The target is a MoaD/ThiS family protein from Chloroflexota.

Target sequence: MKIEVNLVAAYKLIAQKGRLTLELPEKSSVHDVIKAVVKTAPALKSHWLEKDGSPSQQLHPFLNGDDVSTLSEGLNTCLETGDSLEFIPPLSGG

Starting nanobody (VHH), numbered sequentially along the chain: DVQLVESGGGLVQPGGSLRLSCAASGRPISNLVVGWFRQAPGKEREFVVAIDRRGRTYDAVSLEGRFTISRDNAKNTVYLQINSLRPEDTAVYYCASYEQDPDDDYVVLDVFVYWGQGTLVTVSS

Folding the sequences together gives this model.
């Protein structure tokens, strides 16, 4: 299944890329995307992952415009083809 | 470094079939994601199909299964079988690859770093 990933502001600069397109197995989760993106852009690791490899509490992906933290499954939310994930740094500036 | 050379392009009639080849050197294709992309005149390059190191295939949904990827590790070669050719399939077809971590079960379309020069497929109207 095809997933679009958008990296915004500081994340775009760190990764040196603002958009990635992934082909993932069916029933892959937001967490699976986080791991794939960090592996693709290792400079994001210290910003997105804790020492134990778990996602940072400050990481708030948006799935099709919805904050993933507001979804019942959170980062374990399963994705569908054509879904879009947006990663926005936690600092307000807009 | 990986070098990729496509072959098998040409002029075909609508409804026909064509098999493209991508001969790789420098690294075994068994360690690579190998994919096919195409670019029609005036259009952006688009993903067609890929095969990962475990032999799993990834197809663009809009192509309705008319494109089949396969590989021959002994010849270090990947093939693209195109069936039921249509005029809109006219494009330059590119073979591309990147090295895959053995534990990965996904493909990233934006990290293909080794590219062939392309082979032209023309489907007469």
């Amino acid at each position: 299944m095809k997933i679009e990933v958008n990296l915004v502001a500081a994340y775009k600069l760190i990764a040196q890329k603002g958009r990635l397109t992934l082909e993932l197995p069916e029933k892959s989760s937001v967490h699976d995307v986080i791991k794939a993106v960090v592996k693709t852009a290792p400079a994001l690791k210290s910003h997105w992952l804790e020492k134990d490899g778990s996602p940072s509490q400050q990481l708030h992906p948006f799935l099709n415009g919805d904050d993933v933290s507001t979804l019942s499954e959170g980062l374990n939310t399963c994705l569908e083809t054509g879904d879009s994930l947006e990663f926005i740094p936690p600092l307000s500036g807009g | 470094d990986v070098q990729l050379v496509e072959s098998g392009g040409g002029l075909v009639q609508p409804g026909g079939s064509l098999r493209l080849s991508c001969a790789a050197s420098g690294r075994p294709i068994s360690n690579l994601v190998v994919g096919w992309f195409r670019q029609a005149p005036g259009k952006e390059r688009e993903f067609v199909v890929a095969i990962d190191r475990r032999g799993r295939t990834y197809d663009a949904v809009s192509l309705e299964g008319r494109f089949t990827i396969s590989r021959d590790n002994a010849k270090n070669t990947v093939y693209l079988q195109i069936n039921s050719l249509r005029p809109e399939d006219t494009a330059v077809y590119y073979c591309a690859s990147y090295e895959q971590d053995p534990d990965d079960d996904y493909v990233v379309l934006d990290v293909f770093v080794y590219w062939g020069q392309g082979t032209l497929v023309t489907v007469s109207s």

Every binding outcome here comes from a prediction, as does every structure, and none is measured.

## Variant 1: V107I

As a variant of the starting design, V107I is predicted to be a stronger binder. Val107, in the binder's CDR3, makes a backbone-to-backbone hydrogen bond with Glu23 on a target strand. Isoleucine keeps that bond and also rests against Glu23, so its extra carbon probably adds contact while preserving the beta-branched shape that suits strand pairing. This variant becomes the reference, the design on which further substitutions are made and judged.

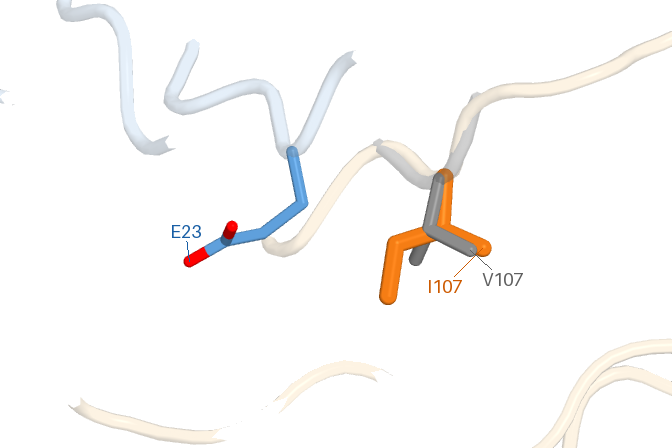
V107I beside target Glu23, with the old side chain in gray, the new one in orange and the target in blue. These views use one predicted model apiece and draw its polar contacts as dashes; the description keeps to bonds found in a majority of the models.

## Variant 2: Y58E

Introduced into the binder, Y58E compromises predicted affinity. Tyr58, in CDR2, lies against target Glu23. Glutamate still touches that residue but brings a negative charge close to another, so repulsion is the likely cost. Binder Ile107 also loses its packing with target Glu23.

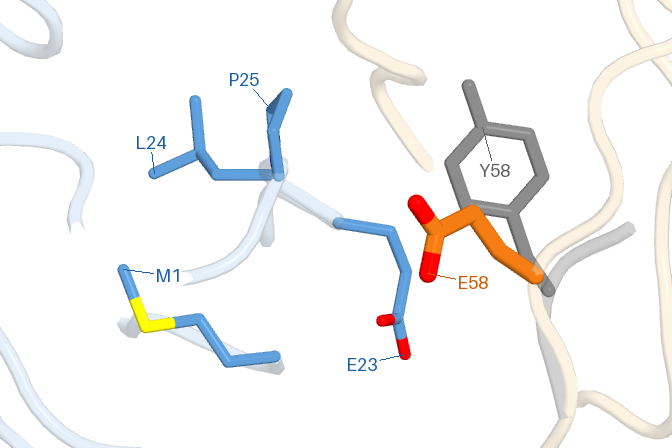
Y58E with target Met1, Glu23, Leu24 and Pro25.

## Variant 3: Y106V/V108H

When Y106V/V108H is modeled, the complex is severely destabilized. In the reference CDR3, Tyr106 sits against target Leu24 on the strand and Ala36 on a helix, while Val108 only grazes target Leu20, Thr21, Leu22 and Thr40. The variant cannot be placed reliably on the target. Losing the aromatic ring, putting a polar histidine near the leucines, or both could be responsible.

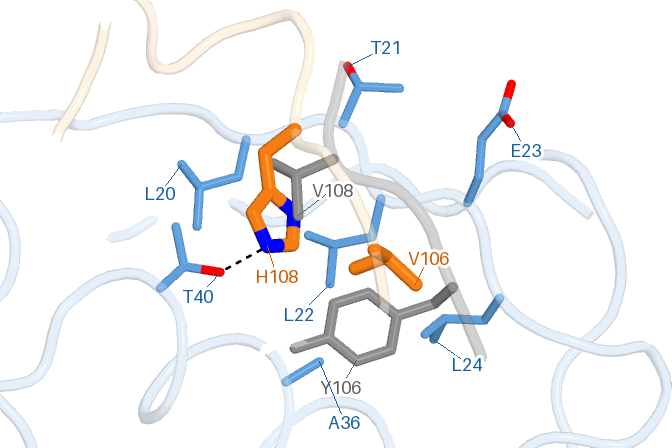
Y106V/V108H with target Leu20 through Leu24, Ala36 and Thr40.

## Variant 4: Y106T/I107V

Predicted affinity for the Y106T/I107V variant goes down sharply, and no dependable binding geometry emerges. Valine at 107 restores the starting residue, which does pair with the target strand. That points toward Y106T, since threonine is probably too short to span target Leu24 and Ala36, although the two effects are not separated.

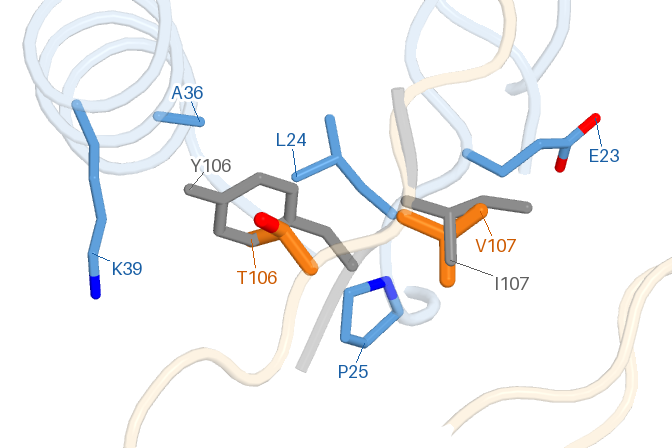
Y106T/I107V laid onto the reference pose, near target Glu23, Leu24 and Ala36.

## Variant 5: D101E/D110M

The D101E/D110M variant's affinity is estimated to be far lower than that of the reference. In CDR3, Asp101 forms a salt bridge with Lys39 on the target helix, and Asp110 touches target Leu20 while hydrogen bonding to the backbone of target Thr21. Glutamate keeps the charge at 101, whereas methionine removes the carboxylate at 110. The latter looks more disruptive, but the modeled complex is too uncertain to confirm it.

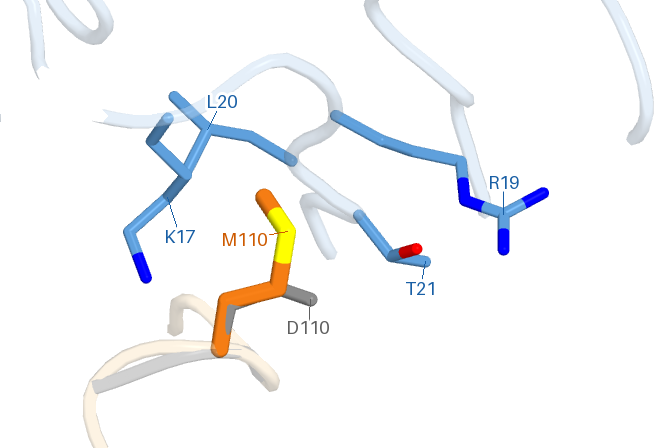
D110M, with the variant laid onto the reference pose, near target Lys17, Arg19, Leu20 and Thr21.

## Variant 6: Y58N/L109H

When you put Y58N/L109H into the binder, computed affinity falls. Asn58 still touches target Glu23. In CDR3, His109 retains leucine's backbone hydrogen bond and packing with target Thr21, and it adds contact and a hydrogen bond with target Glu23. These contacts do not explain the decline, though a new polar bond may fail to repay the cost of stripping water from more polar side chains.

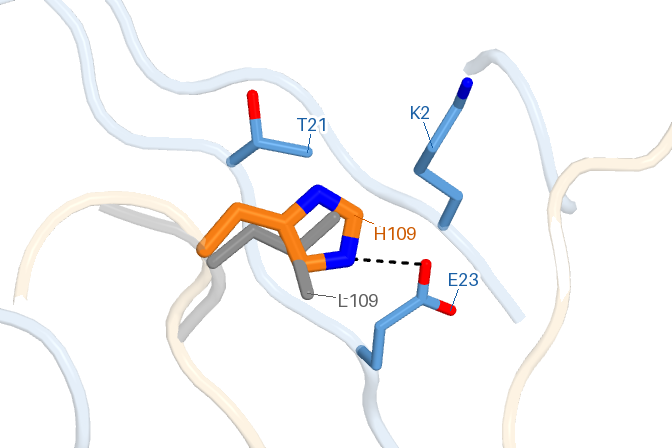
L109H with target Lys2, Thr21 and Glu23.

## Variant 7: D110G

As a variant of the reference, D110G is predicted to be a much weaker binder, with no trustworthy placement on the target. This single substitution isolates position 110. Glycine has no side chain to meet target Leu20 or accept a hydrogen bond from the target Thr21 backbone, and its flexibility may also loosen CDR3.

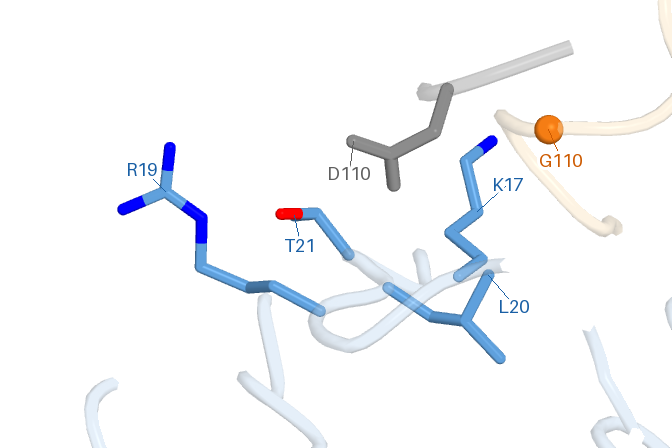
D110G with target Lys17, Arg19, Leu20 and Thr21.

## Variant 8: D101F/V108H

Introduced together, D101F/V108H badly compromise predicted affinity and leave the binding mode unresolved. Phenylalanine cannot replace binder Asp101's salt bridge to target Lys39, and histidine at 108 may fit poorly beside target Leu20 and Leu22. Both variants containing V108H fare badly, but each carries another substitution that could account for it.

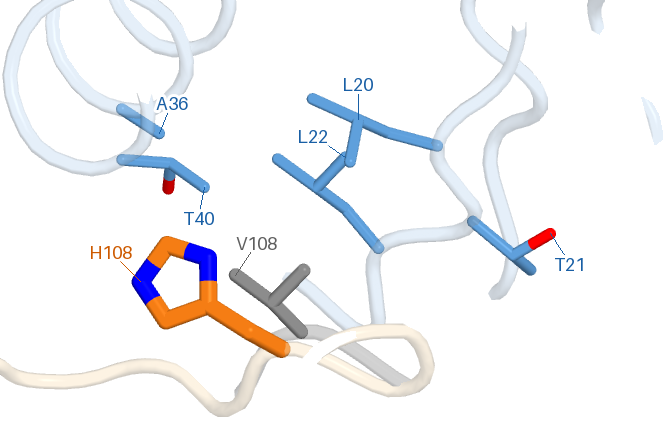
V108H, with the variant laid onto the reference pose, near target Leu20, Leu22 and Thr40.

## Variant 9: D59E/I107T

When D59E/I107T is modeled, the stability of the complex is essentially unaffected. Position 59, in CDR2, has no persistent target contact with either acid. Thr107 keeps the backbone bond to target Glu23 but loses isoleucine's packing. Gains elsewhere may compensate: binder Asp110 adds a hydrogen bond to target Thr21, and binder Val111 reaches target Lys17. Neither substitution is carried forward.

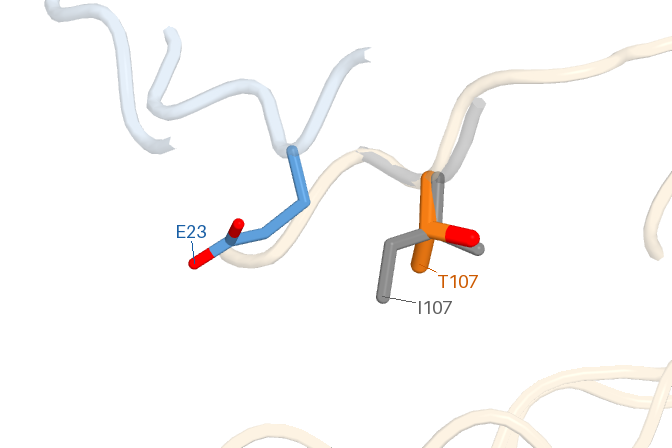
I107T beside target Glu23.

## Variant 10: Y106G

Predicted affinity for the Y106G variant drops steeply, and the binder finds no convincing position on the target. Here the tyrosine is removed with nothing else changed. Its ring probably anchors CDR3 between target Leu24 and Ala36, although glycine's added flexibility could contribute to the loss.

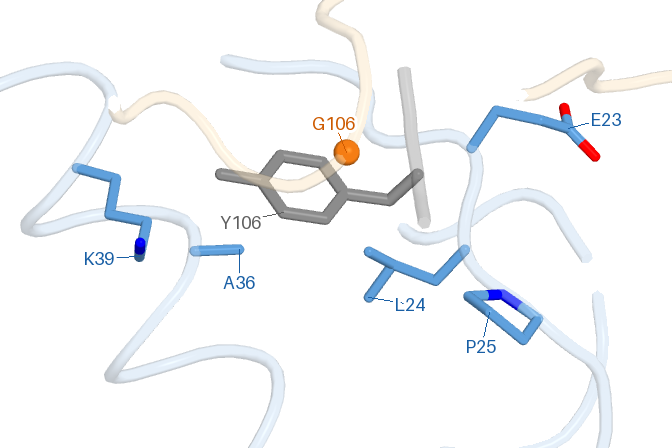
Y106G with target Glu23, Leu24, Pro25, Ala36 and Lys39.

## Variant 11: D104F/D110W

The D104F/D110W variant's affinity is estimated to be far below that of the reference. Both CDR3 aspartates give way to bulky aromatics, which can supply neither Asp104's salt bridge to target Lys39 nor Asp110's acceptor for the target Thr21 backbone. The new contacts cannot be read reliably. Given the D110G result, the change at 110 might be enough, so the cost of D104F remains unknown.

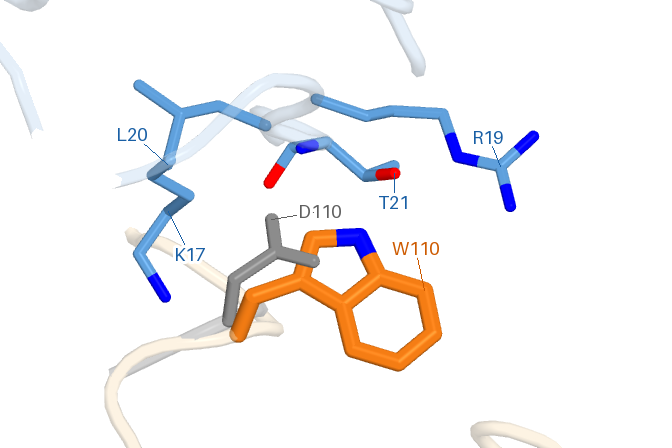
D110W, with the variant laid onto the reference pose, near target Lys17, Arg19, Leu20 and Thr21.

## Variant 12: D110E/V111L

When you put D110E/V111L into the binder, predicted affinity rises. Glu110 preserves aspartate's contacts with target Leu20 and the Thr21 backbone, and adds packing and further hydrogen bonding with Thr21. Next along CDR3, Leu111 settles against Thr40 on the target helix, which valine only brushes. Binder Val108 also now meets target Leu20 and Leu22.

Each substitution keeps its chemistry and adds a carbon, so better reach is a plausible explanation, though neither can be credited alone. Both join V107I in the new reference.

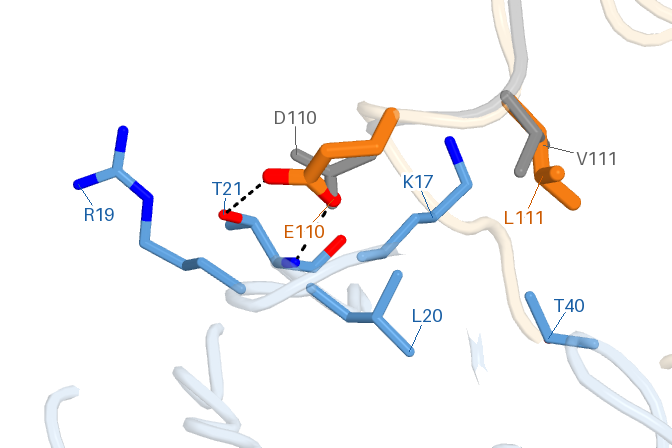
D110E/V111L with target Lys17, Arg19, Leu20, Thr21 and Thr40.

## Variant 13: Y58F

As a variant of the new reference, Y58F is predicted to be about as effective a binder. Phenylalanine lies against target Glu23 as tyrosine does, and binder framework residue Phe47 picks up contact there too. The hydroxyl seems dispensable, and the reference stays unchanged.

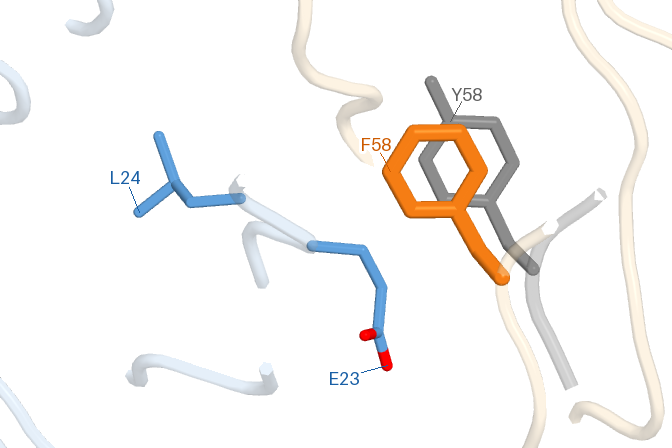
Y58F with target Glu23 and Leu24.

## Variant 14: I107T/L109N

Introduced into the binder, I107T/L109N gives a greatly reduced predicted affinity. The backbone bonds to target Glu23 and Thr21 survive, and Asn109 still touches Thr21, but Thr107 loses the packing against Glu23. So small a change in contacts hardly explains so large a drop. Because I107T is tolerated alongside D59E on the earlier reference, suspicion falls on asparagine, which is more polar than leucine and less suited to a strand.

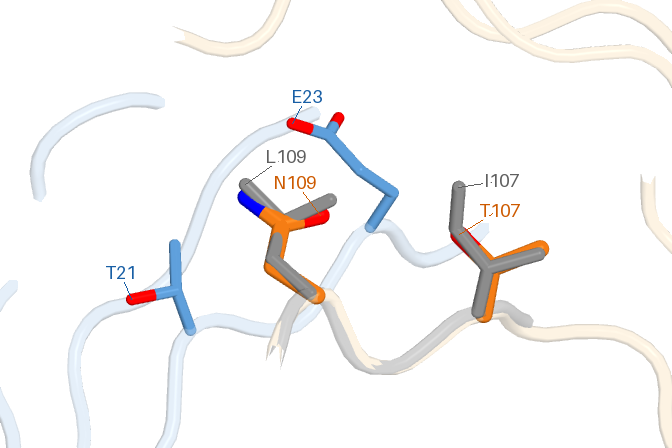
I107T/L109N with target Thr21 and Glu23.

## Variant 15: Y106T/I107V

When Y106T/I107V is modeled on the current reference, the complex is again strongly destabilized, with no well-defined arrangement. Binder Glu110 and Leu111 apparently cannot make up for removing the ring that meets target Leu24 and Ala36 while also shortening the side chain beside target Glu23.

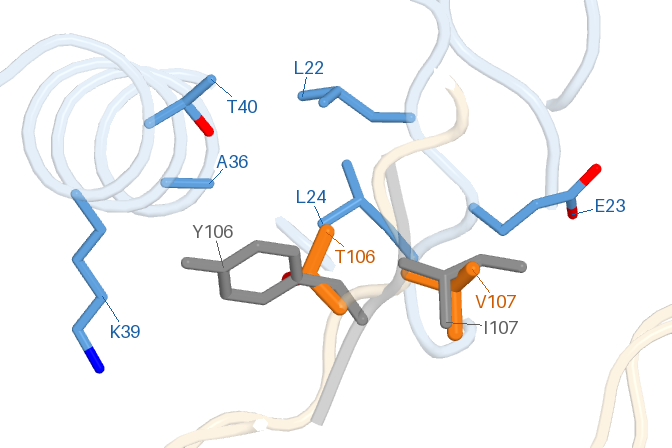
Y106T/I107V with target Leu22, Glu23, Leu24, Ala36, Lys39 and Thr40.

## Variant 16: D52S/Y58F

Predicted affinity for the D52S/Y58F variant goes up. Position 52, in CDR2, makes no lasting target contact before or after, yet the ring at 58 now extends its contact from target Glu23 to Leu24 and Pro25. Binder Phe47 meets target Glu23, and binder Arg56 takes over from Asp105 against target Pro25.

Y58F alone is neutral on this reference, so D52S seems to make the difference, by itself or in concert with Phe58. Removing the charge may let CDR2 sit differently near the acidic target Glu23. Both substitutions enter the reference.

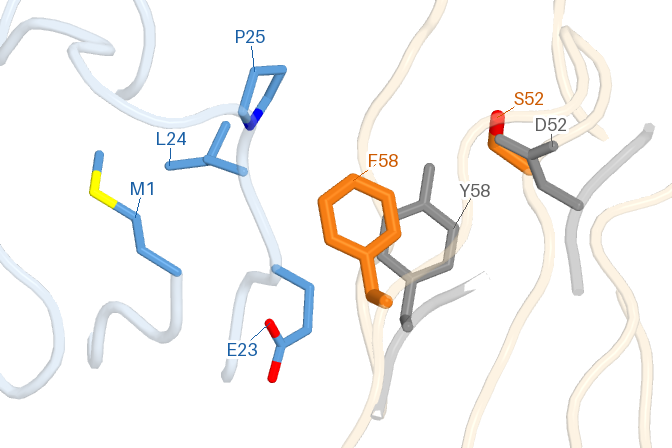
D52S/Y58F with target Met1, Glu23, Leu24 and Pro25.

## Variant 17: D103E/Y106D

The D103E/Y106D variant's affinity is estimated to be much lower than that of the reference, and its position on the target is uncertain. Asp103, in CDR3, has no regular target contact and changes conservatively. Y106D is the likelier cause, since it offers a short, charged side chain to the nonpolar target Leu24 and Ala36.

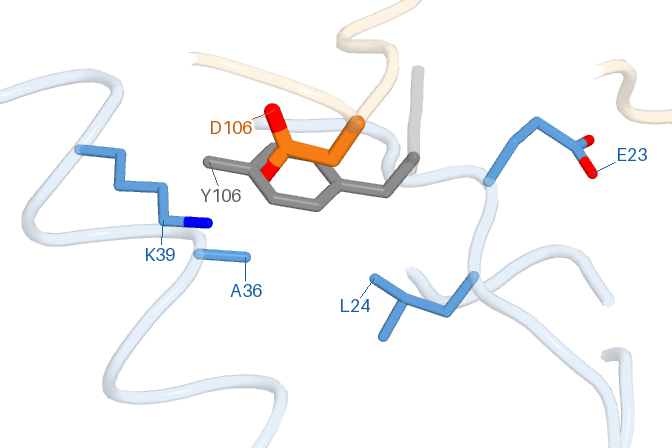
Y106D with target Glu23, Leu24, Ala36 and Lys39.

## Variant 18: F58L/I107L

When you put F58L/I107L into the binder, computed affinity falls a long way. Leu58 still touches target Glu23 but loses the ring's contacts with target Leu24 and Pro25. Leu107 keeps both the backbone bond and the packing with target Glu23. The visible loss is at 58, but giving up beta branching at 107 may matter as well.

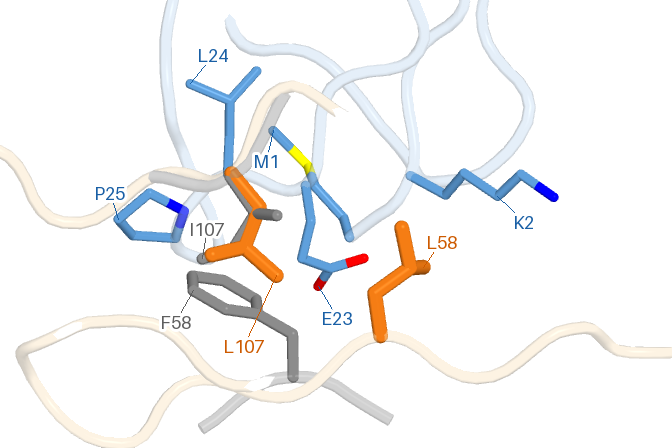
F58L/I107L with target Met1, Lys2, Glu23, Leu24 and Pro25.

## The final design and what the target wants

The best design is variant 16, which carries D52S/Y58F/V107I/D110E/V111L relative to the start. It is predicted to bind far better than the starting nanobody, with a confidently modeled interface.

Final sequence: DVQLVESGGGLVQPGGSLRLSCAASGRPISNLVVGWFRQAPGKEREFVVAISRRGRTFDAVSLEGRFTISRDNAKNTVYLQINSLRPEDTAVYYCASYEQDPDDDYIVLELFVYWGQGTLVTVSS

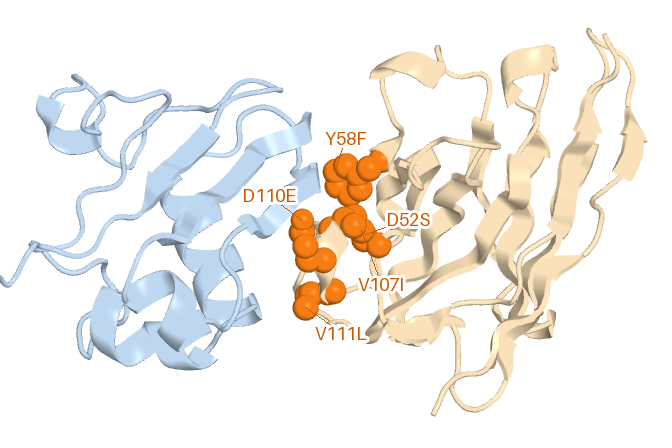
The whole final complex, with the target in pale blue, the binder in pale orange and the side chains that differ from the start as orange spheres.

The predictions favor a CDR3 that pairs with the target strand, using the backbones of binder positions 107 and 109 to bond with target Glu23 and Thr21. Isoleucine is preferred to valine at 107, and the best designs keep nonpolar Val108 and Leu109. The clearest side-chain needs flank this stretch: Tyr106 against target Leu24 and Ala36, and a carboxylate at 110 for target Thr21. Glu110 does best, paired with Leu111 reaching target Thr40.

Around that core, the favored design keeps binder Asp101 and Asp104 opposite target Lys39, although neither is tested alone. In CDR2, it combines Ser52 with an aromatic ring at 58 that covers target Glu23 through Pro25.

The predictions argue against small side chains at 106, losing the acid at 110, and placing a negative charge at 58. With less certainty, because the evidence comes from paired substitutions, they also disfavor histidine at 108, polar residues at 109, aromatics at 101 or 104, and leucines at 58 and 107.